Editing a nanobody against an Escherichia coli FimD/PapC C-terminal domain

A phenylalanine on a loop stood out in the binding site of the target, a FimD/PapC C-terminal domain-containing protein from Escherichia coli. Several side chains of the starting nanobody gathered around its ring, beside strands carrying both greasy and polar residues.

Target sequence: MLNITAANGKSIPFAAEVYQGEVMIGSMGQGGQAFVRGINDSGELIVRWYENNQTIDCKLHYQFPAQPQTLGSTNTLLLNNLTCQVANH

Starting nanobody: QVQLVESGGGLVQAGGSLRLSCTASGRTFSSLNMAWFRQAPGKERDRVSAITSFFGTTWYHDSVKGRFTISRDNAKNTVYLQMNSLKPEDTAVYYCAAAPYGAGSYDRGYYYWGQGTQVTVSS

Every structure and effect on binding described here was computed, not measured. Numbering is sequential along each chain rather than by an antibody scheme. That phenylalanine, target Phe14, initially met nanobody Ala50, Thr52, Thr57 and Trp59 in the CDR2 loop and Tyr106 in CDR3. Each mutant was built on, and compared with, the best design so far, called the working design.

1. The first mutant combined Thr57→Leu and Tyr106→Gly. Thr57 had touched target Phe14 and hydrogen-bonded to Ser27, while Tyr106 had rested on target Phe14 and Ala15. The mutant was predicted to bind better and became the working design. Leu57 lay against target Phe14, Ser27 and Phe35, whereas Gly106 made no lasting contact. Nanobody Thr52 also lost its hydrogen bond to target Ser27, and nanobody Phe55 moved toward target Phe35. Placing a greasy side chain between two aromatic rings may have outweighed the losses, though the edits were not tested separately.

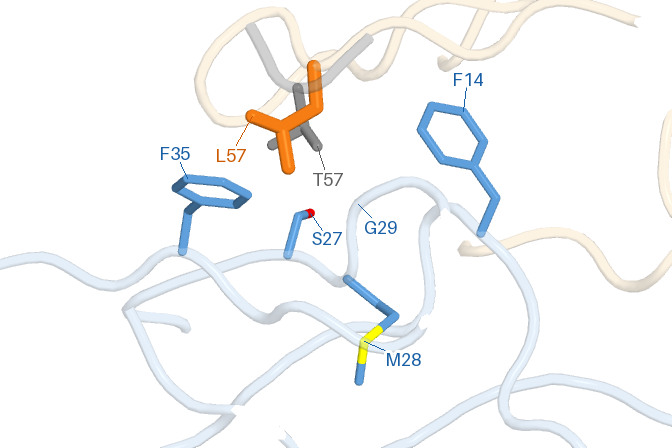
Thr57→Leu beside target Phe14, Ser27 and Phe35, with the old side chain gray, the new one orange and target residues blue. Throughout, dashed lines are the polar contacts of just the one model drawn; only those that persist from model to model count as bonds in the text.

2. Leu57→Gln came with Gly102→Arg. Leu57 had bridged the two target phenylalanines, and the backbone of Gly102, in CDR3, had hydrogen-bonded to target Glu17. Predicted binding was about the same, so neither edit was kept. Gln57 hydrogen-bonded to target Ser27, including its backbone, and touched Gly29, perhaps replacing greasy contact with polar bonds of similar worth. Arg102 leaned on target Glu17 but also approached Arg48, whose like charge may have offset any attraction.

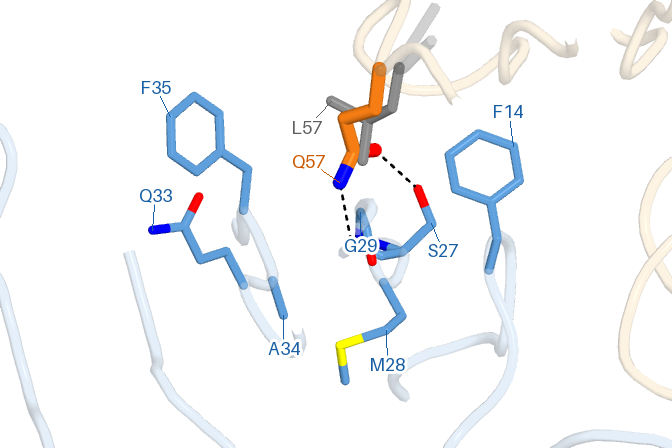
Leu57→Gln among target Phe14, Ser27, Gly29 and Phe35.

3. Tyr101→Asp and Ala103→His both fell in CDR3. In the working design, Tyr101 lay on target Tyr50, and Ala103 only grazed target Pro13, Phe14 and Ala15. The computed binding hardly moved, and the edits were dropped. Asp101 merely brushed target Glu17, while His103 took up contact with target Tyr50 and nanobody Ser105 met target Pro13. One ring may have stood in for another.

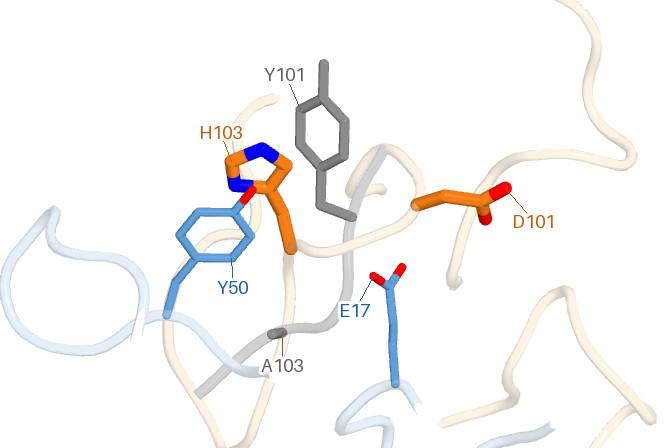
Ala103→His and Tyr101→Asp near target Glu17 and Tyr50, with the old binder overlaid on the new pose.

4. Leu57→Phe was paired with Gly104→Val. Leu57 had sat against target Phe14, Ser27 and Phe35, and Gly104, in CDR3, had lightly touched target Pro13 and Tyr50. This mutant was predicted to bind far worse and was discarded. Its placement was too uncertain for contacts to be read. A rigid ring might have crowded the leucine's space, or valine might have strained a loop that had held a flexible glycine.

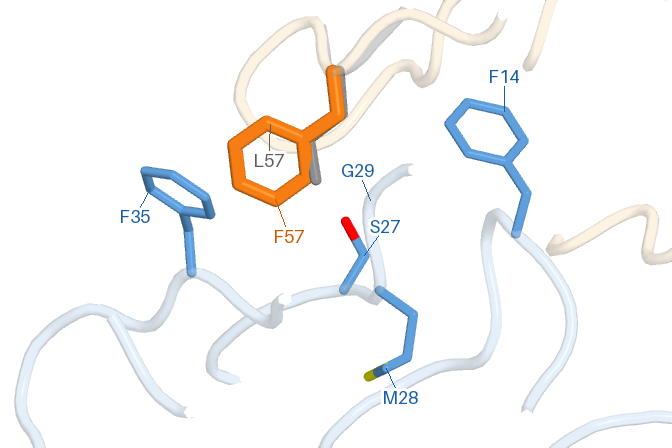
Leu57→Phe near target Phe14, Ser27 and Phe35.

5. Leu57→Phe appeared again, now with Ala103→Arg, replacing the leucine between the target's rings and the alanine at the edge of its Pro13 loop. The prediction was for much worse binding, and the working design stood. Again no reliable pose emerged. As the edit common to mutants 4 and 5, Phe57 was the likelier cause, although neither partner edit was cleared.

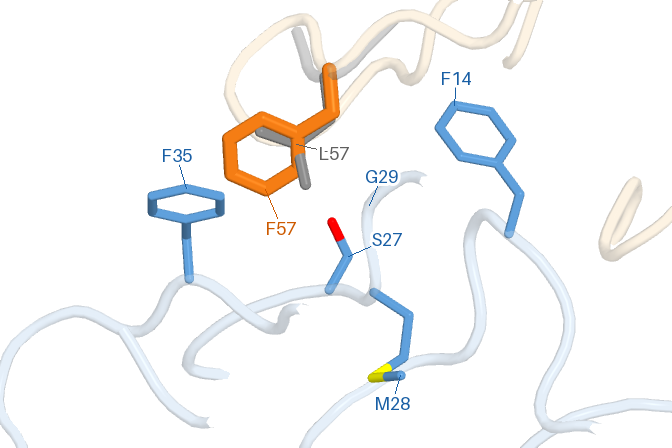
Leu57→Phe with target Phe14, Met28, Gly29 and Phe35.

6. Asn33→Phe, in CDR1, accompanied Leu57→Glu. Asn33 had only skimmed target Ala15, while Leu57 had covered parts of target Phe14 and Phe35. The pair was predicted to bind far worse and was set aside. No dependable complex was obtained. Since its uncharged counterpart glutamine had been tolerated in mutant 2, glutamate may have paid for burying a charge, but the bulk of Phe33 could also have been responsible.

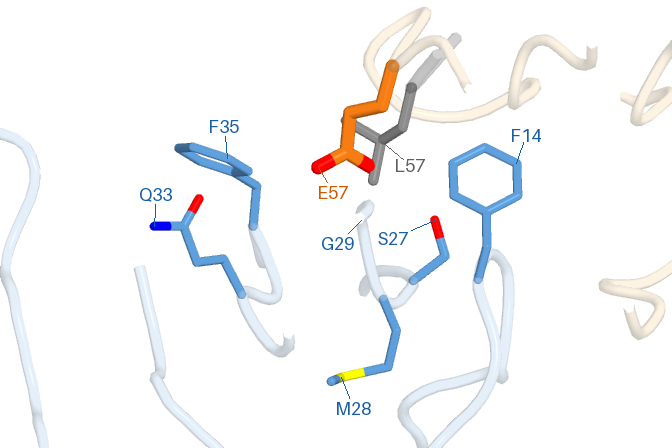
Leu57→Glu beside target Phe14, Ser27 and Phe35.

7. Ile51→Trp and Leu57→Trp put two large rings into CDR2. Ile51 had made only glancing contact with target Phe14, against which Leu57 sat closely. Binding was predicted to be much worse, and both edits were rejected. The nanobody could not be placed with confidence. Trp57 may have overfilled its space, or Trp51 may have distorted the loop.

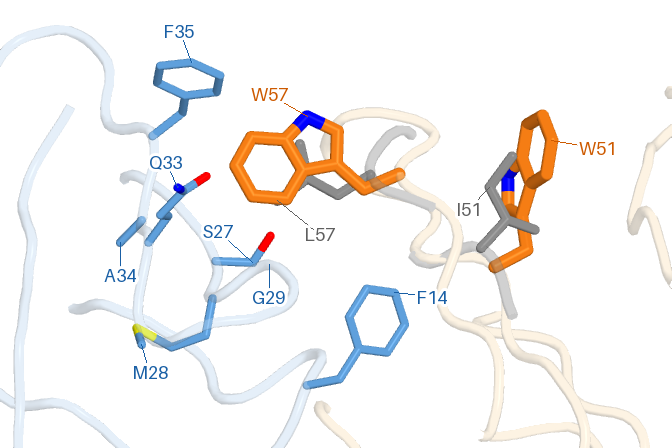
Leu57→Trp and Ile51→Trp, with target Phe14, Ser27 and Phe35.

8. Leu57→His and Tyr101→Ile replaced the side chains resting on target Phe14 and Phe35 and on target Tyr50, respectively. Here too the mutant was predicted to bind far worse, leaving the working design unchanged. Yet His57 touched target Phe14, Gly29, Ala34 and Phe35 and hydrogen-bonded to the backbone of Ser27 and Gly29, while Ile101 met target Met24 instead of Tyr50. These contacts did not explain the drop, although every mutant with a ring at position 57 had fared poorly.

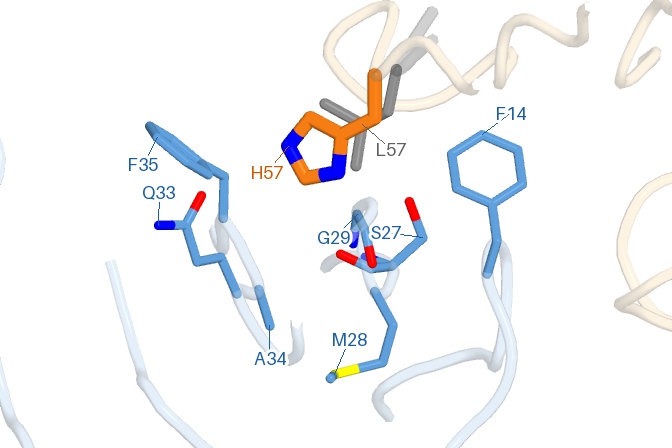
Leu57→His among target Phe14, Ser27, Gly29, Ala34 and Phe35.

9. Thr52→Ser and Phe54→Tyr were conservative edits in CDR2. Thr52 had touched target Phe14 and Ala15, and Phe54 had lain along the target strand from Met24 to Ser27. The mutant was predicted to bind about equally well and was not adopted. Both residues kept their contacts, Tyr54 added a hydrogen bond to the backbone of target Met24, and nanobody Gly102 formed a backbone bond with target Tyr50. Such bonds may gain little when they simply replace bonds to water.

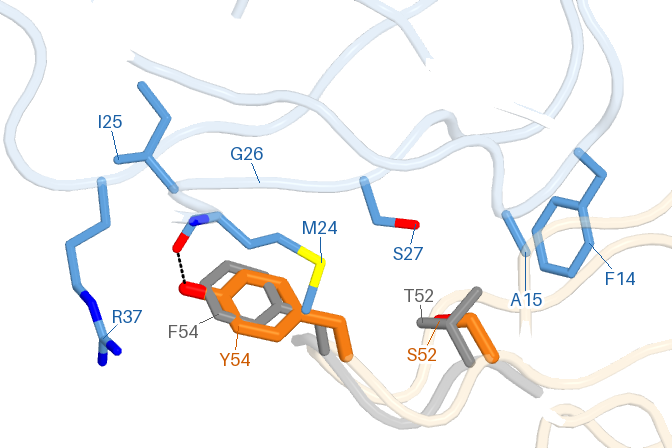
Phe54→Tyr and Thr52→Ser beside target Phe14, Ala15 and the strand from Met24 to Ser27.

10. Tyr101→Arg was tried with Ala103→Trp. The tyrosine had leaned on target Tyr50, and the alanine had hovered by target Pro13, Phe14 and Ala15. No clear change in binding was predicted, so the working design remained. Arg101 only grazed target Glu17 and Met24, and Trp103 only grazed target Tyr50 and Asn53. Neither long side chain seemed to find a snug seat.

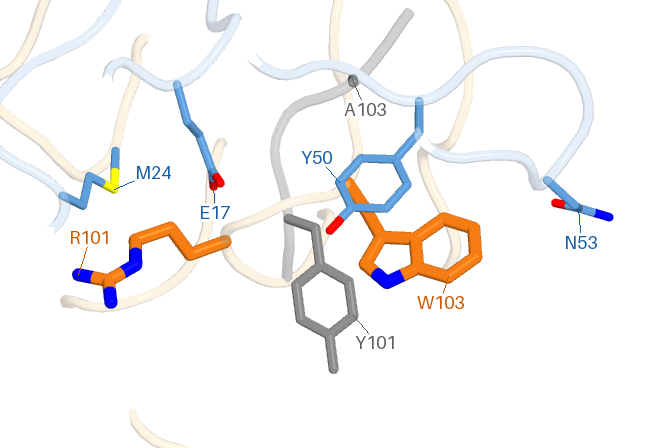
Ala103→Trp and Tyr101→Arg near target Glu17, Met24, Tyr50 and Asn53, with the old binder overlaid on the new pose.

11. Leu57→Asp and Trp59→Ile altered two CDR2 neighbors of target Phe14. Leu57 had also reached target Phe35, and Trp59 had reached target Gln30. Far worse binding was predicted, and the mutant was abandoned. It had no trustworthy pose. Putting a charge beside the target's ring while removing a broad aromatic cover plausibly undermined this patch, though either edit might have sufficed.

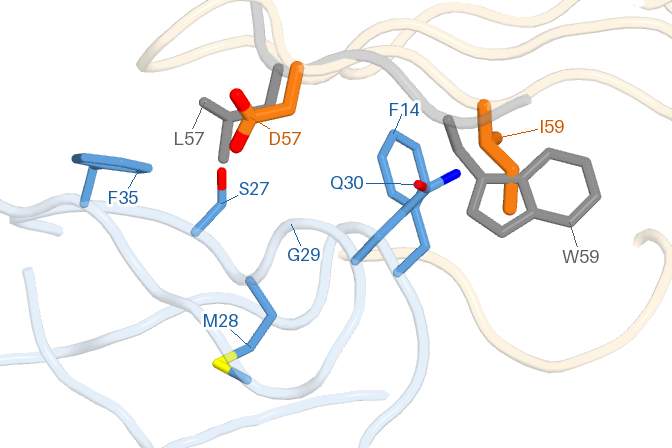
Leu57→Asp and Trp59→Ile around target Phe14, Gln30 and Phe35.

12. Tyr101→Arg returned alongside Ala103→Gly. As before, Tyr101 had rested on target Tyr50 and Ala103 had brushed the target from Pro13 to Ala15. This combination was predicted to bind better and was carried forward. Arg101 kept the contact with target Tyr50, and Gly103 formed backbone-to-backbone hydrogen bonds with target Ala15 and Tyr50. Mutant 10 differed only in having tryptophan at 103, so glycine mattered, at least alongside Arg101. Lacking a side chain, it probably let the main chains approach closely.

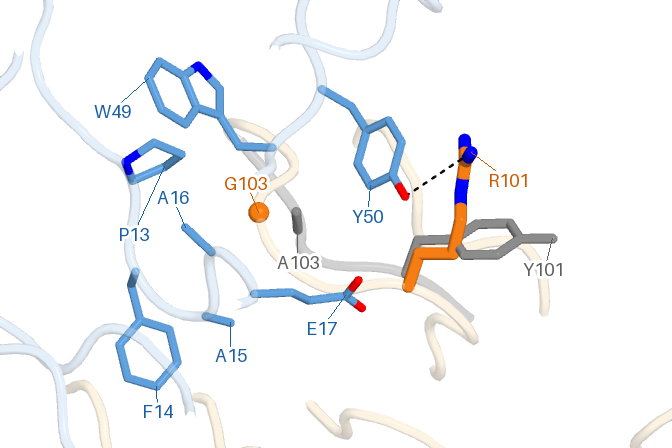
Ala103→Gly and Tyr101→Arg beside target Ala15, Glu17 and Tyr50.

13. Arg101→Ser and Gly103→Ser revisited those positions, where arginine had touched target Tyr50 and glycine had bonded to the target backbone. The mutant was predicted to bind worse and was not retained. The pose shifted, Ser101 scarcely reached target Glu17, and Ser103 held no stable contact. Even a small side chain at 103 may have blocked the close approach, though losing the arginine could have contributed.

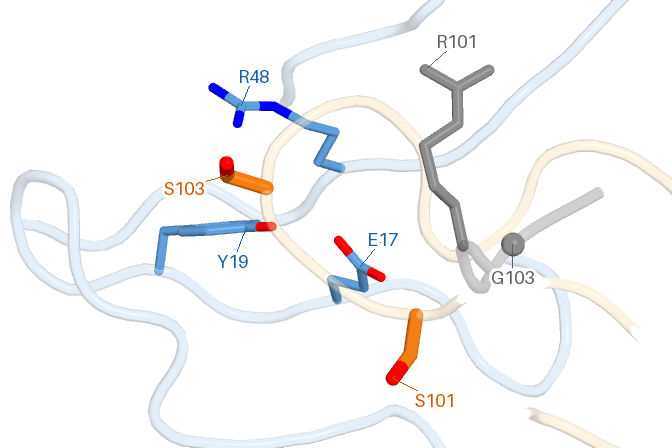
Gly103→Ser and Arg101→Ser near target Glu17, Tyr19 and Arg48, with the old binder overlaid on the new pose.

14. Thr52→Met and Thr58→Ala changed two CDR2 threonines. Thr52 had sat on target Phe14 and Ala15, while Thr58 had been on the fringe of target Phe14 and Gln30. Predicted binding became far worse, and the edits were discarded. Met52 kept both contacts and added target Ser27, and Ala58 stayed peripheral, so the contacts offered no clear explanation. Methionine may have been too long for a place that accepted threonine and serine.

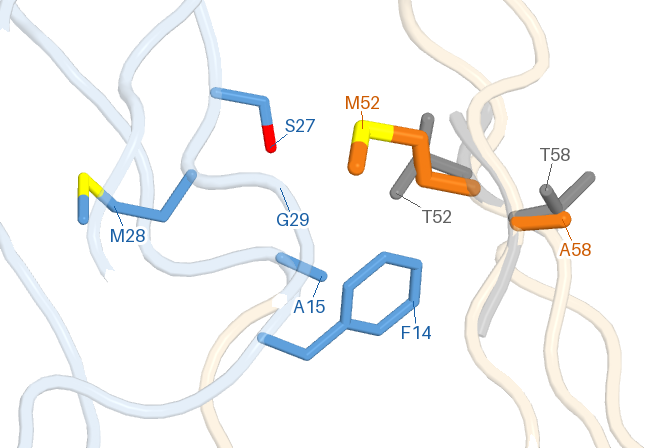
Thr52→Met and Thr58→Ala near target Phe14, Ala15 and Ser27.

15. Phe55→Leu in CDR2 was combined with Gly104→Phe in CDR3. Phe55 had spanned target Phe35, Val36 and Arg37, whereas Gly104 had just skimmed target Pro13 and Tyr50. The mutant was predicted to bind better and took over as the working design. Leu55 retained only target Phe35, and Phe104 settled against target Tyr50. Nanobody Arg101 gained a salt bridge to target Glu17 and a hydrogen bond to Tyr19. Ring-to-ring contact may have steadied CDR3 and positioned the arginine, but neither edit could be credited alone.

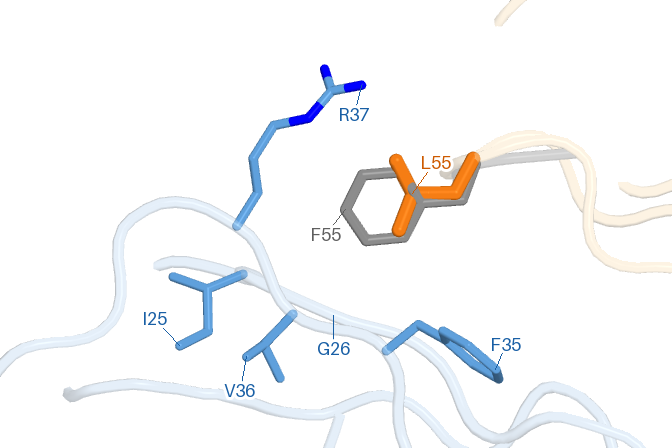
Phe55→Leu beside target Phe35, Val36 and Arg37.

16. Thr58→Glu came with Phe104→Tyr. Thr58 had lightly touched target Phe14 and Gln30, and Phe104 had lain on target Tyr50. The mutant was predicted to bind much the same, and the working design was kept. Glu58 remained marginal, Tyr104 preserved the ring contact, and nanobody Phe54 picked up target Ser27. The added charge and hydroxyl apparently found no useful partners.

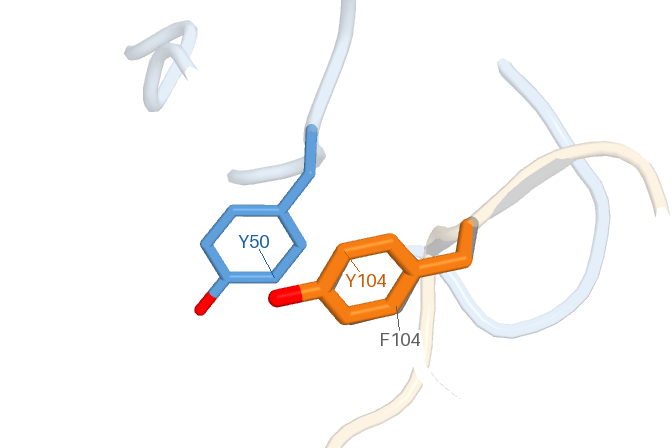
Phe104→Tyr against target Tyr50.

The best design overall was mutant 15, carrying Phe55→Leu, Thr57→Leu, Tyr101→Arg, Ala103→Gly, Gly104→Phe and Tyr106→Gly. It was predicted to bind far better than the starting nanobody, with a confidently modelled interface.

Final nanobody: QVQLVESGGGLVQAGGSLRLSCTASGRTFSSLNMAWFRQAPGKERDRVSAITSFLGLTWYHDSVKGRFTISRDNAKNTVYLQMNSLKPEDTAVYYCAAAPRGGFSGDRGYYYWGQGTQVTVSS

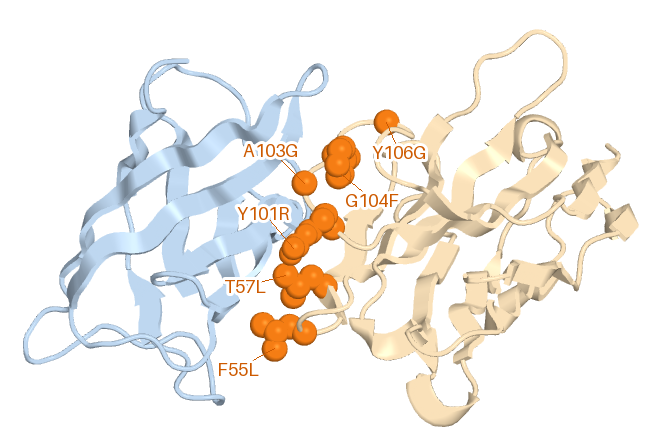
The whole final complex, with the target pale blue, the nanobody pale orange and side chains that differ from the start as orange spheres.

Against this target, the predictions favored a largely nonpolar CDR2 surface around target Phe14 and Phe35. It used nanobody Leu57 between those rings, Leu55 on Phe35, and Ala50, a small residue at 52 and Trp59 around Phe14. An aromatic side chain at nanobody position 54 covered the target's Met24 strand, and the backbone of framework Tyr60 bonded to target Gln30.

In CDR3, they favored Arg101 reaching target Glu17 and Tyr19, Gly102 offering its backbone to Glu17, Gly103 pairing with the target backbone at Ala15 and Tyr50, and phenylalanine or tyrosine at 104 against target Tyr50. Although the edits always came in pairs, the predictions argued for avoiding rings or acids at nanobody position 57, a long side chain at 52, and any side chain in place of Gly103.